An isoleucine on a helix of the target lay at the middle of this site, with several side chains of the starting nanobody gathered around it and charged residues on either side. The target was a DUF4404 family protein from an Anaerolineae bacterium. The structures and binding outcomes here are all computational predictions, and none was measured experimentally.

Target sequence: MPKQELNDSLKRLQDEIKKTKTESEKQVLLDQLNDQIQQMFDEPEGEHHLSLRERLDEAIIHFKVEHPQLGQALEIAANSLSNTGI

Starting nanobody (VHH) sequence: QVQLQESGGGLVQAGGSLRLSCAASGSDFTINYAGWYRQAPGKQRELVAAINLKGDQEYANSVKGRFTISRDNAANTVYLQMNSLKPEDTAVYYCNVFVLDYGGRRKSYWGQGTQVTVSS

Predicted complex (target, then binder):
Amino acid sequence: MPKQELNDSLKRLQDEIKKTKTESEKQVLLDQLNDQIQQMFDEPEGEHHLSLRERLDEAIIHFKVEHPQLGQALEIAANSLSNTGI
Amino acid sequence: QVQLQESGGGLVQAGGSLRLSCAASGSDFTINYAGWYRQAPGKQRELVAAINLKGDQEYANSVKGRFTISRDNAANTVYLQMNSLKPEDTAVYYCNVFVLDYGGRRKSYWGQGTQVTVSS
């Protein structure tokens, strides 16, 4: 249940990242987040989850004004990660 | 639980200034991310300014250069300095904060709102 909700929130976040076009600096941040999330799915026994919540928290404000759906997806993912205790 | 108290609103002439405060009280916590929203009658609530723990700031285009968000972590307080106010800034302003507790859990809280009225 908690892990499924986390996986659902991360998949939604990847979908919102794919929909988003933005400046090159912000795009690098989104690409890095997407790569880390994908590595978590591809290698669930690895350490790809480390610092992800902190990176999501840091990213949120850069997108909330101009990309509110992406901002919401970032918040939901950060909340889910915190609540799952990974 | 965290409680938020907004203050600093009121009636001001166009061109004037106000400083809003959002003080968080409760159990041990850190404000991770905070934002100021506003809602004018008949309109949807909109994000005006946001600040994260690192100190990065973002603003809506309608307030850039006039509004400044800041935070005092020792006081668990977030501020919105509003300069060069216009009648279009008239709204109820709401503080929204995300806090981290000892276990690293994120929780989101909203203030009750403070009225800002700018007369022409």

Numbering is sequential along each chain and follows no antibody scheme. That isoleucine, target Ile61, initially met binder Tyr33 in CDR1 and Ala50, Asn52, Asp56 and Glu58 in CDR2. Framework Tyr37 and Leu47 engaged target Lys64, while in CDR3 Phe98 rested on target Glu75 and Arg106 paired with target Asp57. Each mutant was made from the best design so far, the baseline, and compared with it.

Per the model, Ala50Leu probably left recognition of the target about as it was. The alanine had touched only target Ile61, whereas the leucine also reached Ile60 and Lys64. However, binder Tyr33 and Asn52 both came away from Ile61, so the gains may have been offset nearby. The starting design remained the baseline.

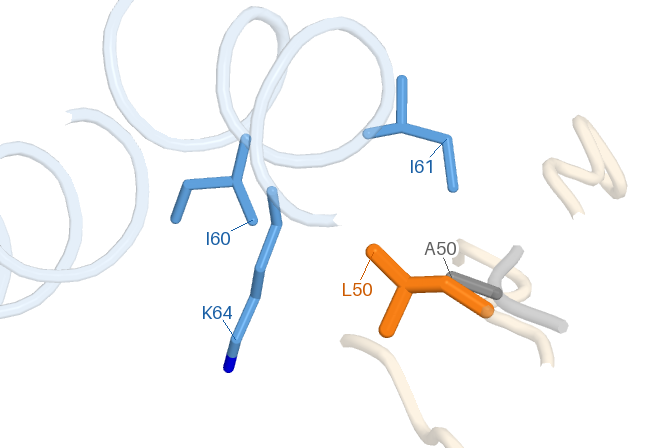
Ala50Leu is shown with the old side chain in gray, the new one in orange, and target Ile60, Ile61 and Lys64 in blue. These views use one predicted model apiece and draw its polar contacts as dashes; the discussion ignores those that don't recur across predictions.

Within the binder, the Tyr33His change increased predicted affinity and was carried forward. The tyrosine had leaned on target Ile61 and Lys64; the histidine lay against Ile60 and Ile61 and hydrogen-bonded to Glu75, although binder Phe98 lost its contact with that glutamate. A smaller ring with polar nitrogens plausibly suited this border between hydrophobic surface and a carboxylate.

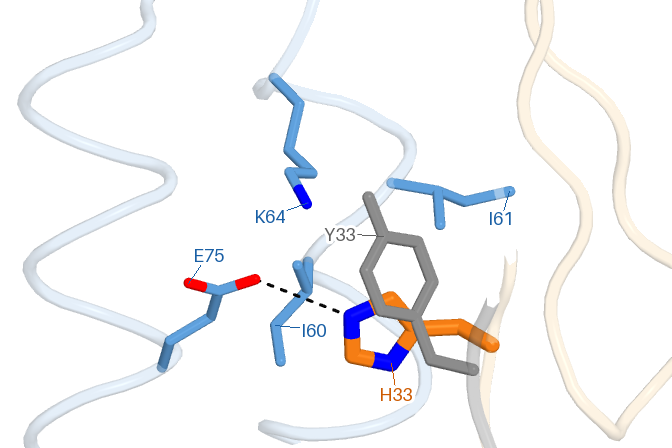
Tyr33His is shown beside target Ile60, Ile61, Lys64 and Glu75.

Asn32Asp/Arg106Val pushed predicted binding sharply downward and was discarded. In the baseline, both binder residues had met target Asp57, the arginine through a salt bridge. The mutant could not be placed reliably, so its contacts are unknown. Adding a negative charge near Asp57 while removing a positive one may have been unfavorable, but the two effects could not be separated.

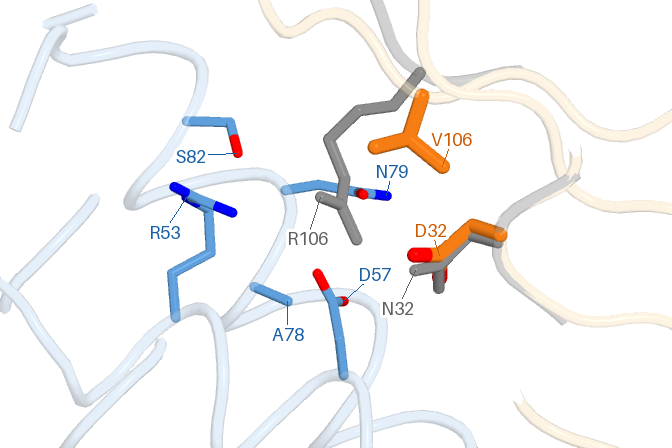
Asn32Asp/Arg106Val is overlaid on the baseline pose, with target Arg53, Asp57, Ala78, Asn79 and Ser82.

According to the model, Ala50Ile probably enhanced recognition, and this mutant became the baseline. The isoleucine kept the contact with target Ile61 and added Lys64. Binder His33 and Asn52 slipped off Ile61, but in CDR3 Phe98 picked up target Glu75 and Asn79, and Arg105 reached target Asn83. Since leucine had brought no gain, shape may have mattered more than bulk, though leucine was tried with Tyr33 still in the binder.

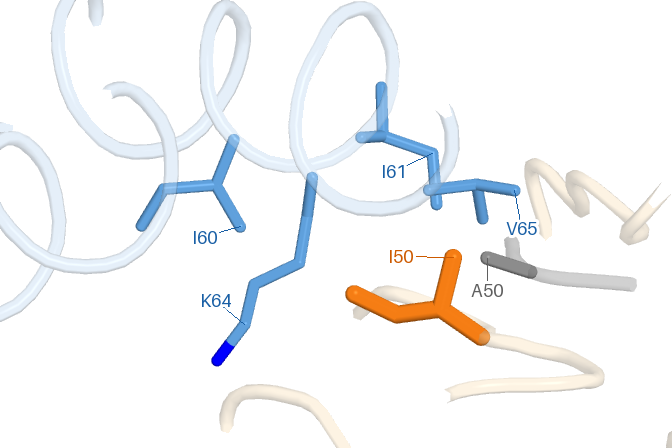
Ala50Ile is shown with target Ile60, Ile61, Lys64 and Val65.

In the binder, Glu58Leu/Gly104Asn greatly decreased modeled affinity and was not kept. Binder Glu58 had rested against target Ile61, and Gly104 had only grazed target Ser82 and Asn83. No trustworthy arrangement emerged for the mutant. Losing the CDR2 carboxylate or the flexibility of the CDR3 glycine could have been responsible, but the contacts did not say which.

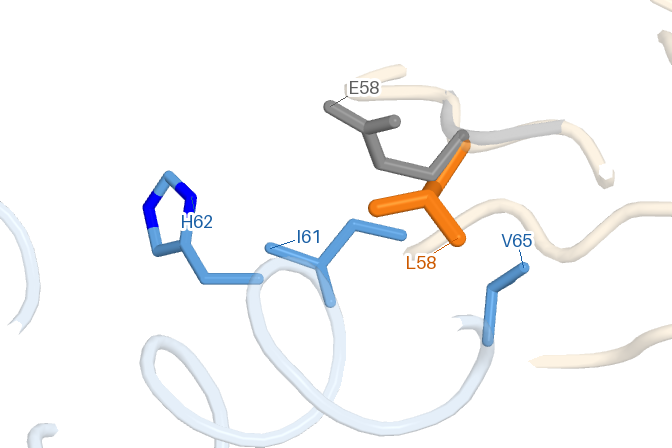
Binder Glu58Leu is overlaid on the baseline pose, with target Ile61, His62 and Val65.

Basically, His33Asn/Ile50Val moved predicted binding neither way, and the baseline stood. The asparagine exchanged the histidine's contacts with target Ile60 and Glu75 for a hydrogen bond to the backbone of Asp57. The shorter valine held target Ile61 but let go of Lys64. Meanwhile, binder Asn52 regained Ile61 and a hydrogen bond to the backbone of target Glu58, so gains and losses seem to have roughly canceled.

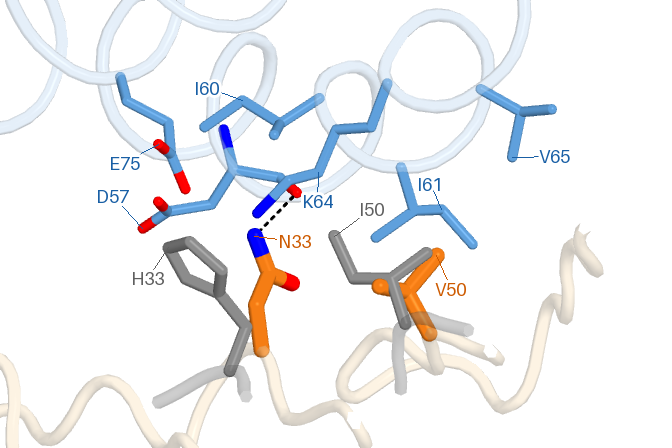
His33Asn/Ile50Val is shown with target Asp57, Ile60, Ile61, Lys64, Val65 and Glu75.

Per the model, Asn52Tyr/Phe98Asn probably impaired recognition severely, and the pair was dropped. Binder Asn52 had been at the very edge of target Ile61, while Phe98 had covered target Glu75 and Asn79. The mutant had no dependable placement. A tyrosine could have crowded CDR2, or a small amide could have been a poor substitute for the CDR3 ring; neither was tested alone.

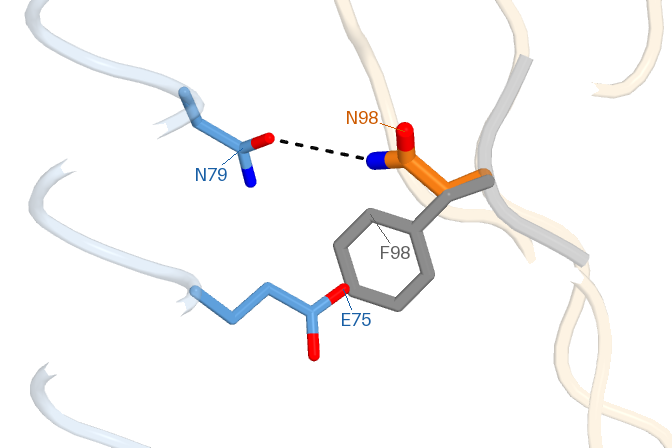
Phe98Asn is shown beside target Glu75 and Asn79.

Within the binder, the Glu58Tyr change decreased predicted affinity and was set aside. The tyrosine retained the glutamate's contact with target Ile61 and added packing and a hydrogen bond with His62, while binder Arg105 lost target Asn83. The local contacts looked richer, so they do not readily explain the decline.

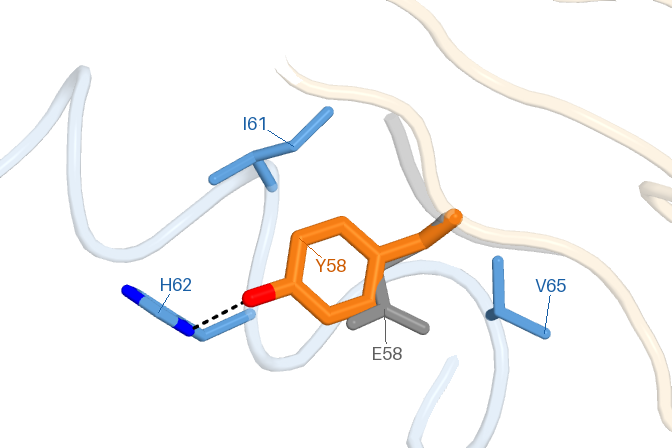
Binder Glu58Tyr is shown with target Ile61, His62 and Val65.

The binder mutations Glu58Asp/Phe98His pushed computed binding upward, and both entered the baseline. The shorter acid sat against target Val65 instead of Ile61, and the histidine kept target Glu75 while giving up Asn79. Binder Asn52 returned to Ile61, and Arg106 switched its hydrogen bond from target Asn79 to Ser82. Aspartate may have left more room around Ile61, and histidine may have been a better neighbor for a carboxylate, but the credit belongs to the pair.

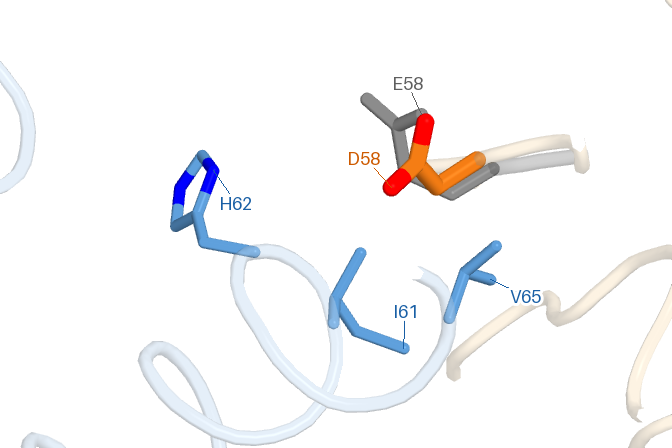
Binder Glu58Asp is shown with target Ile61, His62 and Val65.

In the model, Asp58Phe probably weakened recognition, so the aspartate stayed. The ring lay on target Ile61 and His62 rather than Val65, and binder Lys54 gained a salt bridge to target Glu58. As with tyrosine, added contact accompanied a poorer prediction, suggesting that an aromatic ring here, or the loss of the acid, carried a cost that the contacts did not reveal.

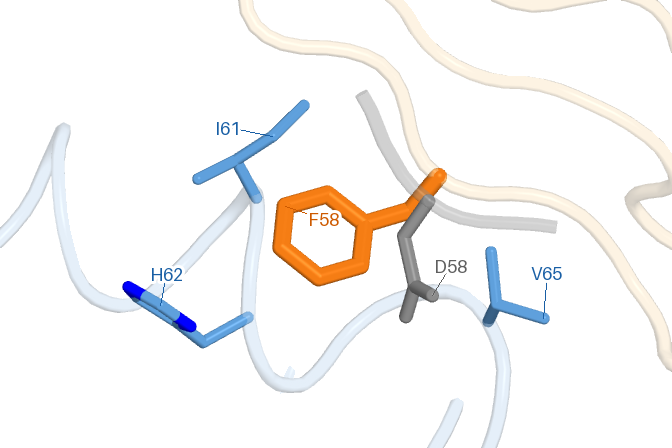
Asp58Phe is shown beside target Ile61, His62 and Val65.

Within the binder, Asp56Met/Arg105Lys raised expected affinity and gave a new baseline. Asp56 had scarcely reached target Ile61, whereas methionine stretched across target Glu58, Ile61 and His62. Lys105 turned a marginal contact with target Asn83 into packing and a hydrogen bond to its backbone. Binder Lys54 also paired with target Glu58, and binder His98 hydrogen-bonded to target Glu75. Replacing an acid near target Glu58 with a flexible nonpolar chain made chemical sense, although the lysine may have contributed as much.

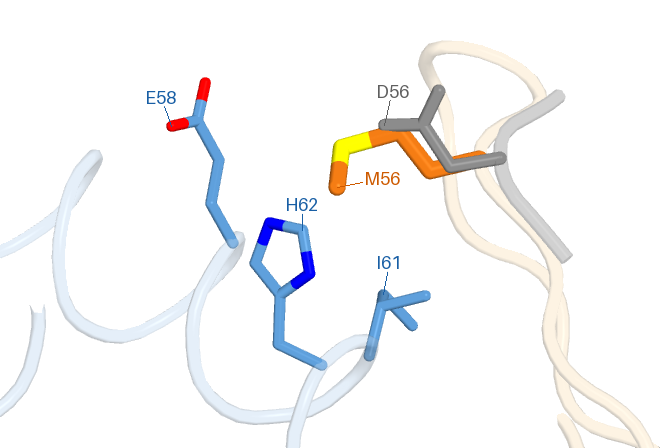
Asp56Met is shown with target Glu58, Ile61 and His62.

Ile50Ala/Arg106Tyr drove predicted binding steeply downward and was rejected. Binder Ile50 had pressed on target Ile61 and Lys64, and Arg106 had run along target Arg53, Ala78, Asn79 and Ser82 while forming its salt bridge with Asp57. With both patches altered, the model found no convincing way to seat the nanobody.

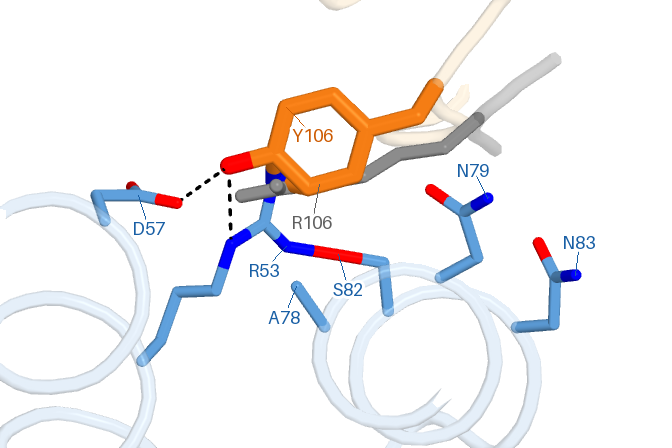
Arg106Tyr is shown with target Arg53, Asp57, Ala78, Asn79, Ser82 and Asn83.

Per the model, Ile50Ala alone probably impaired recognition, and isoleucine was retained. Its packing against target Ile61 and Lys64 gave way to a methyl group that just brushed Ile61 and Val65, presumably leaving the space underfilled. The loss was smaller than in the double mutant, which implies that Arg106Tyr had done additional harm there.

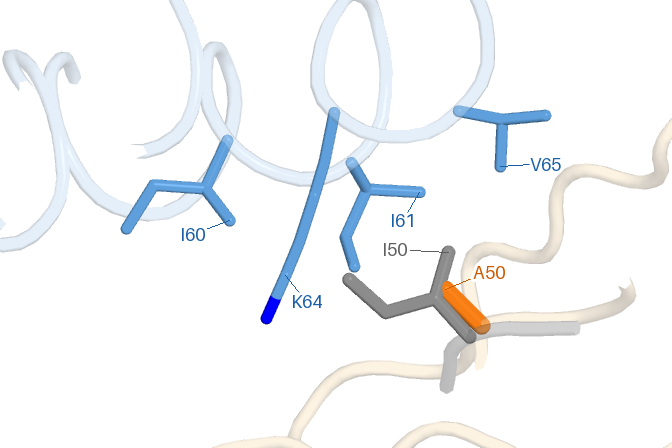
Ile50Ala is shown with target Ile60, Ile61, Lys64 and Val65.

The binder's Tyr59Ile change did not appreciably alter predicted affinity and was not adopted. Tyrosine and isoleucine alike made only glancing contact with target Val65, as one would expect of a CDR2 position on the rim of the interface.

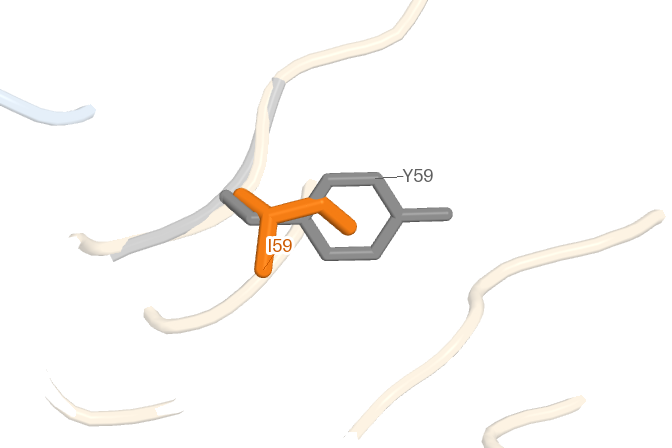
Tyr59Ile is shown with no target residue close enough to be drawn.

Basically, Arg106Ala left modeled binding where it was, and the baseline kept its arginine. Alanine preserved the contact with target Asn79 and the main-chain hydrogen bond to Asn83, but lost Arg53, Ala78, Ser82 and the salt bridge with Asp57. Perhaps the arginine's attractions had been offset by its closeness to the positive charge of target Arg53. Losing the arginine was therefore unlikely to explain, by itself, the double mutants carrying valine or tyrosine here; those side chains or their partner mutations were better suspects.

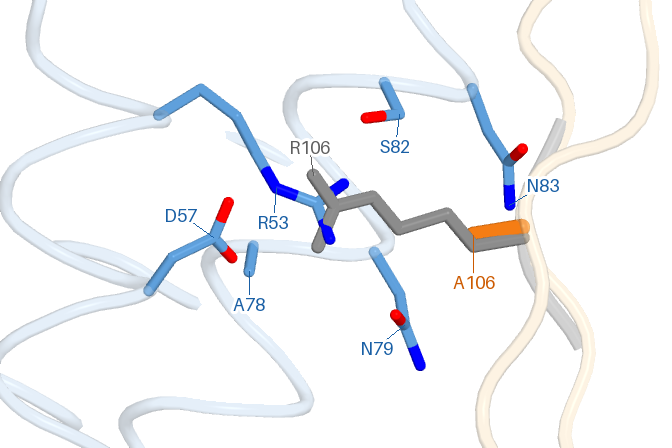
Arg106Ala is shown with target Arg53, Asp57, Ala78, Asn79, Ser82 and Asn83.

By the model's estimate, Asp58Trp probably damaged recognition badly, and it was discarded. The aspartate had sat against target Val65, but the tryptophan mutant could not be positioned with any certainty. Its indole may have been too large for this spot, in keeping with the poorer predictions for tyrosine and phenylalanine.

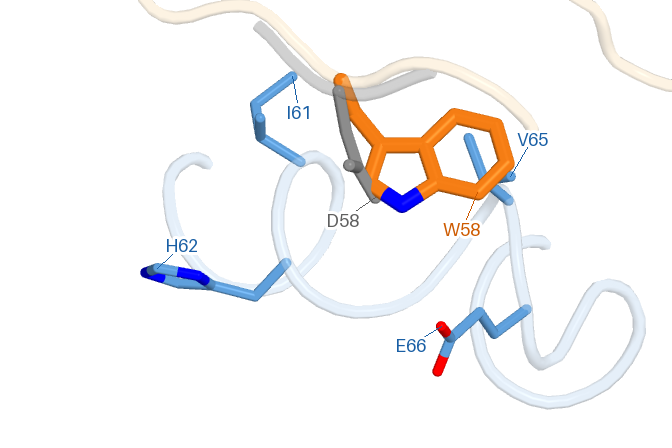
Asp58Trp is overlaid on the baseline pose, with target Ile61, His62, Val65 and Glu66.

The best design overall was Tyr33His/Ala50Ile/Asp56Met/Glu58Asp/Phe98His/Arg105Lys. It was predicted to bind far better than the starting nanobody, and its interface was modeled with confidence.

Final sequence: QVQLQESGGGLVQAGGSLRLSCAASGSDFTINHAGWYRQAPGKQRELVAIINLKGMQDYANSVKGRFTISRDNAANTVYLQMNSLKPEDTAVYYCNVHVLDYGGKRKSYWGQGTQVTVSS

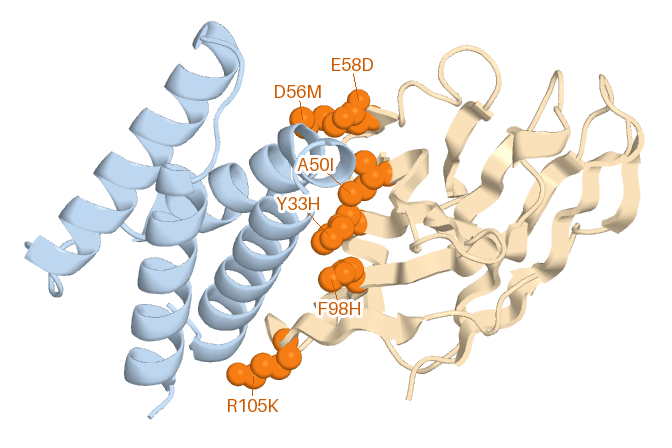
The whole final complex is shown with the target in pale blue, the binder in pale orange, and the side chains that differ from the start as orange spheres.

Taken together, the predictions favored a binder that covered the target's Ile60, Ile61, Lys64 and Val65 with well-fitted side chains and met the surrounding acids with polar ones. The clearest single gains were isoleucine at binder position 50, against target Ile61 and Lys64, and histidine at 33, between target Ile60 and Glu75. Methionine at 56 with lysine at 105, and aspartate at 58 with histidine at 98, were favored as pairs. Binder Asn32, Tyr37, Leu47, Asn52 and Lys54 also supported the final interface, the lysine pairing with target Glu54 and Glu58, though none was mutated alone. Binder position 59 tolerated isoleucine, and 106 tolerated alanine despite the arginine's extensive contacts.

The predictions argued against cutting binder position 50 back to alanine, against an aromatic ring at 58, where a small acid was part of the best design, and probably against tyrosine at 106. They also strongly disfavored Asn32Asp/Arg106Val, Glu58Leu/Gly104Asn and Asn52Tyr/Phe98Asn as combinations.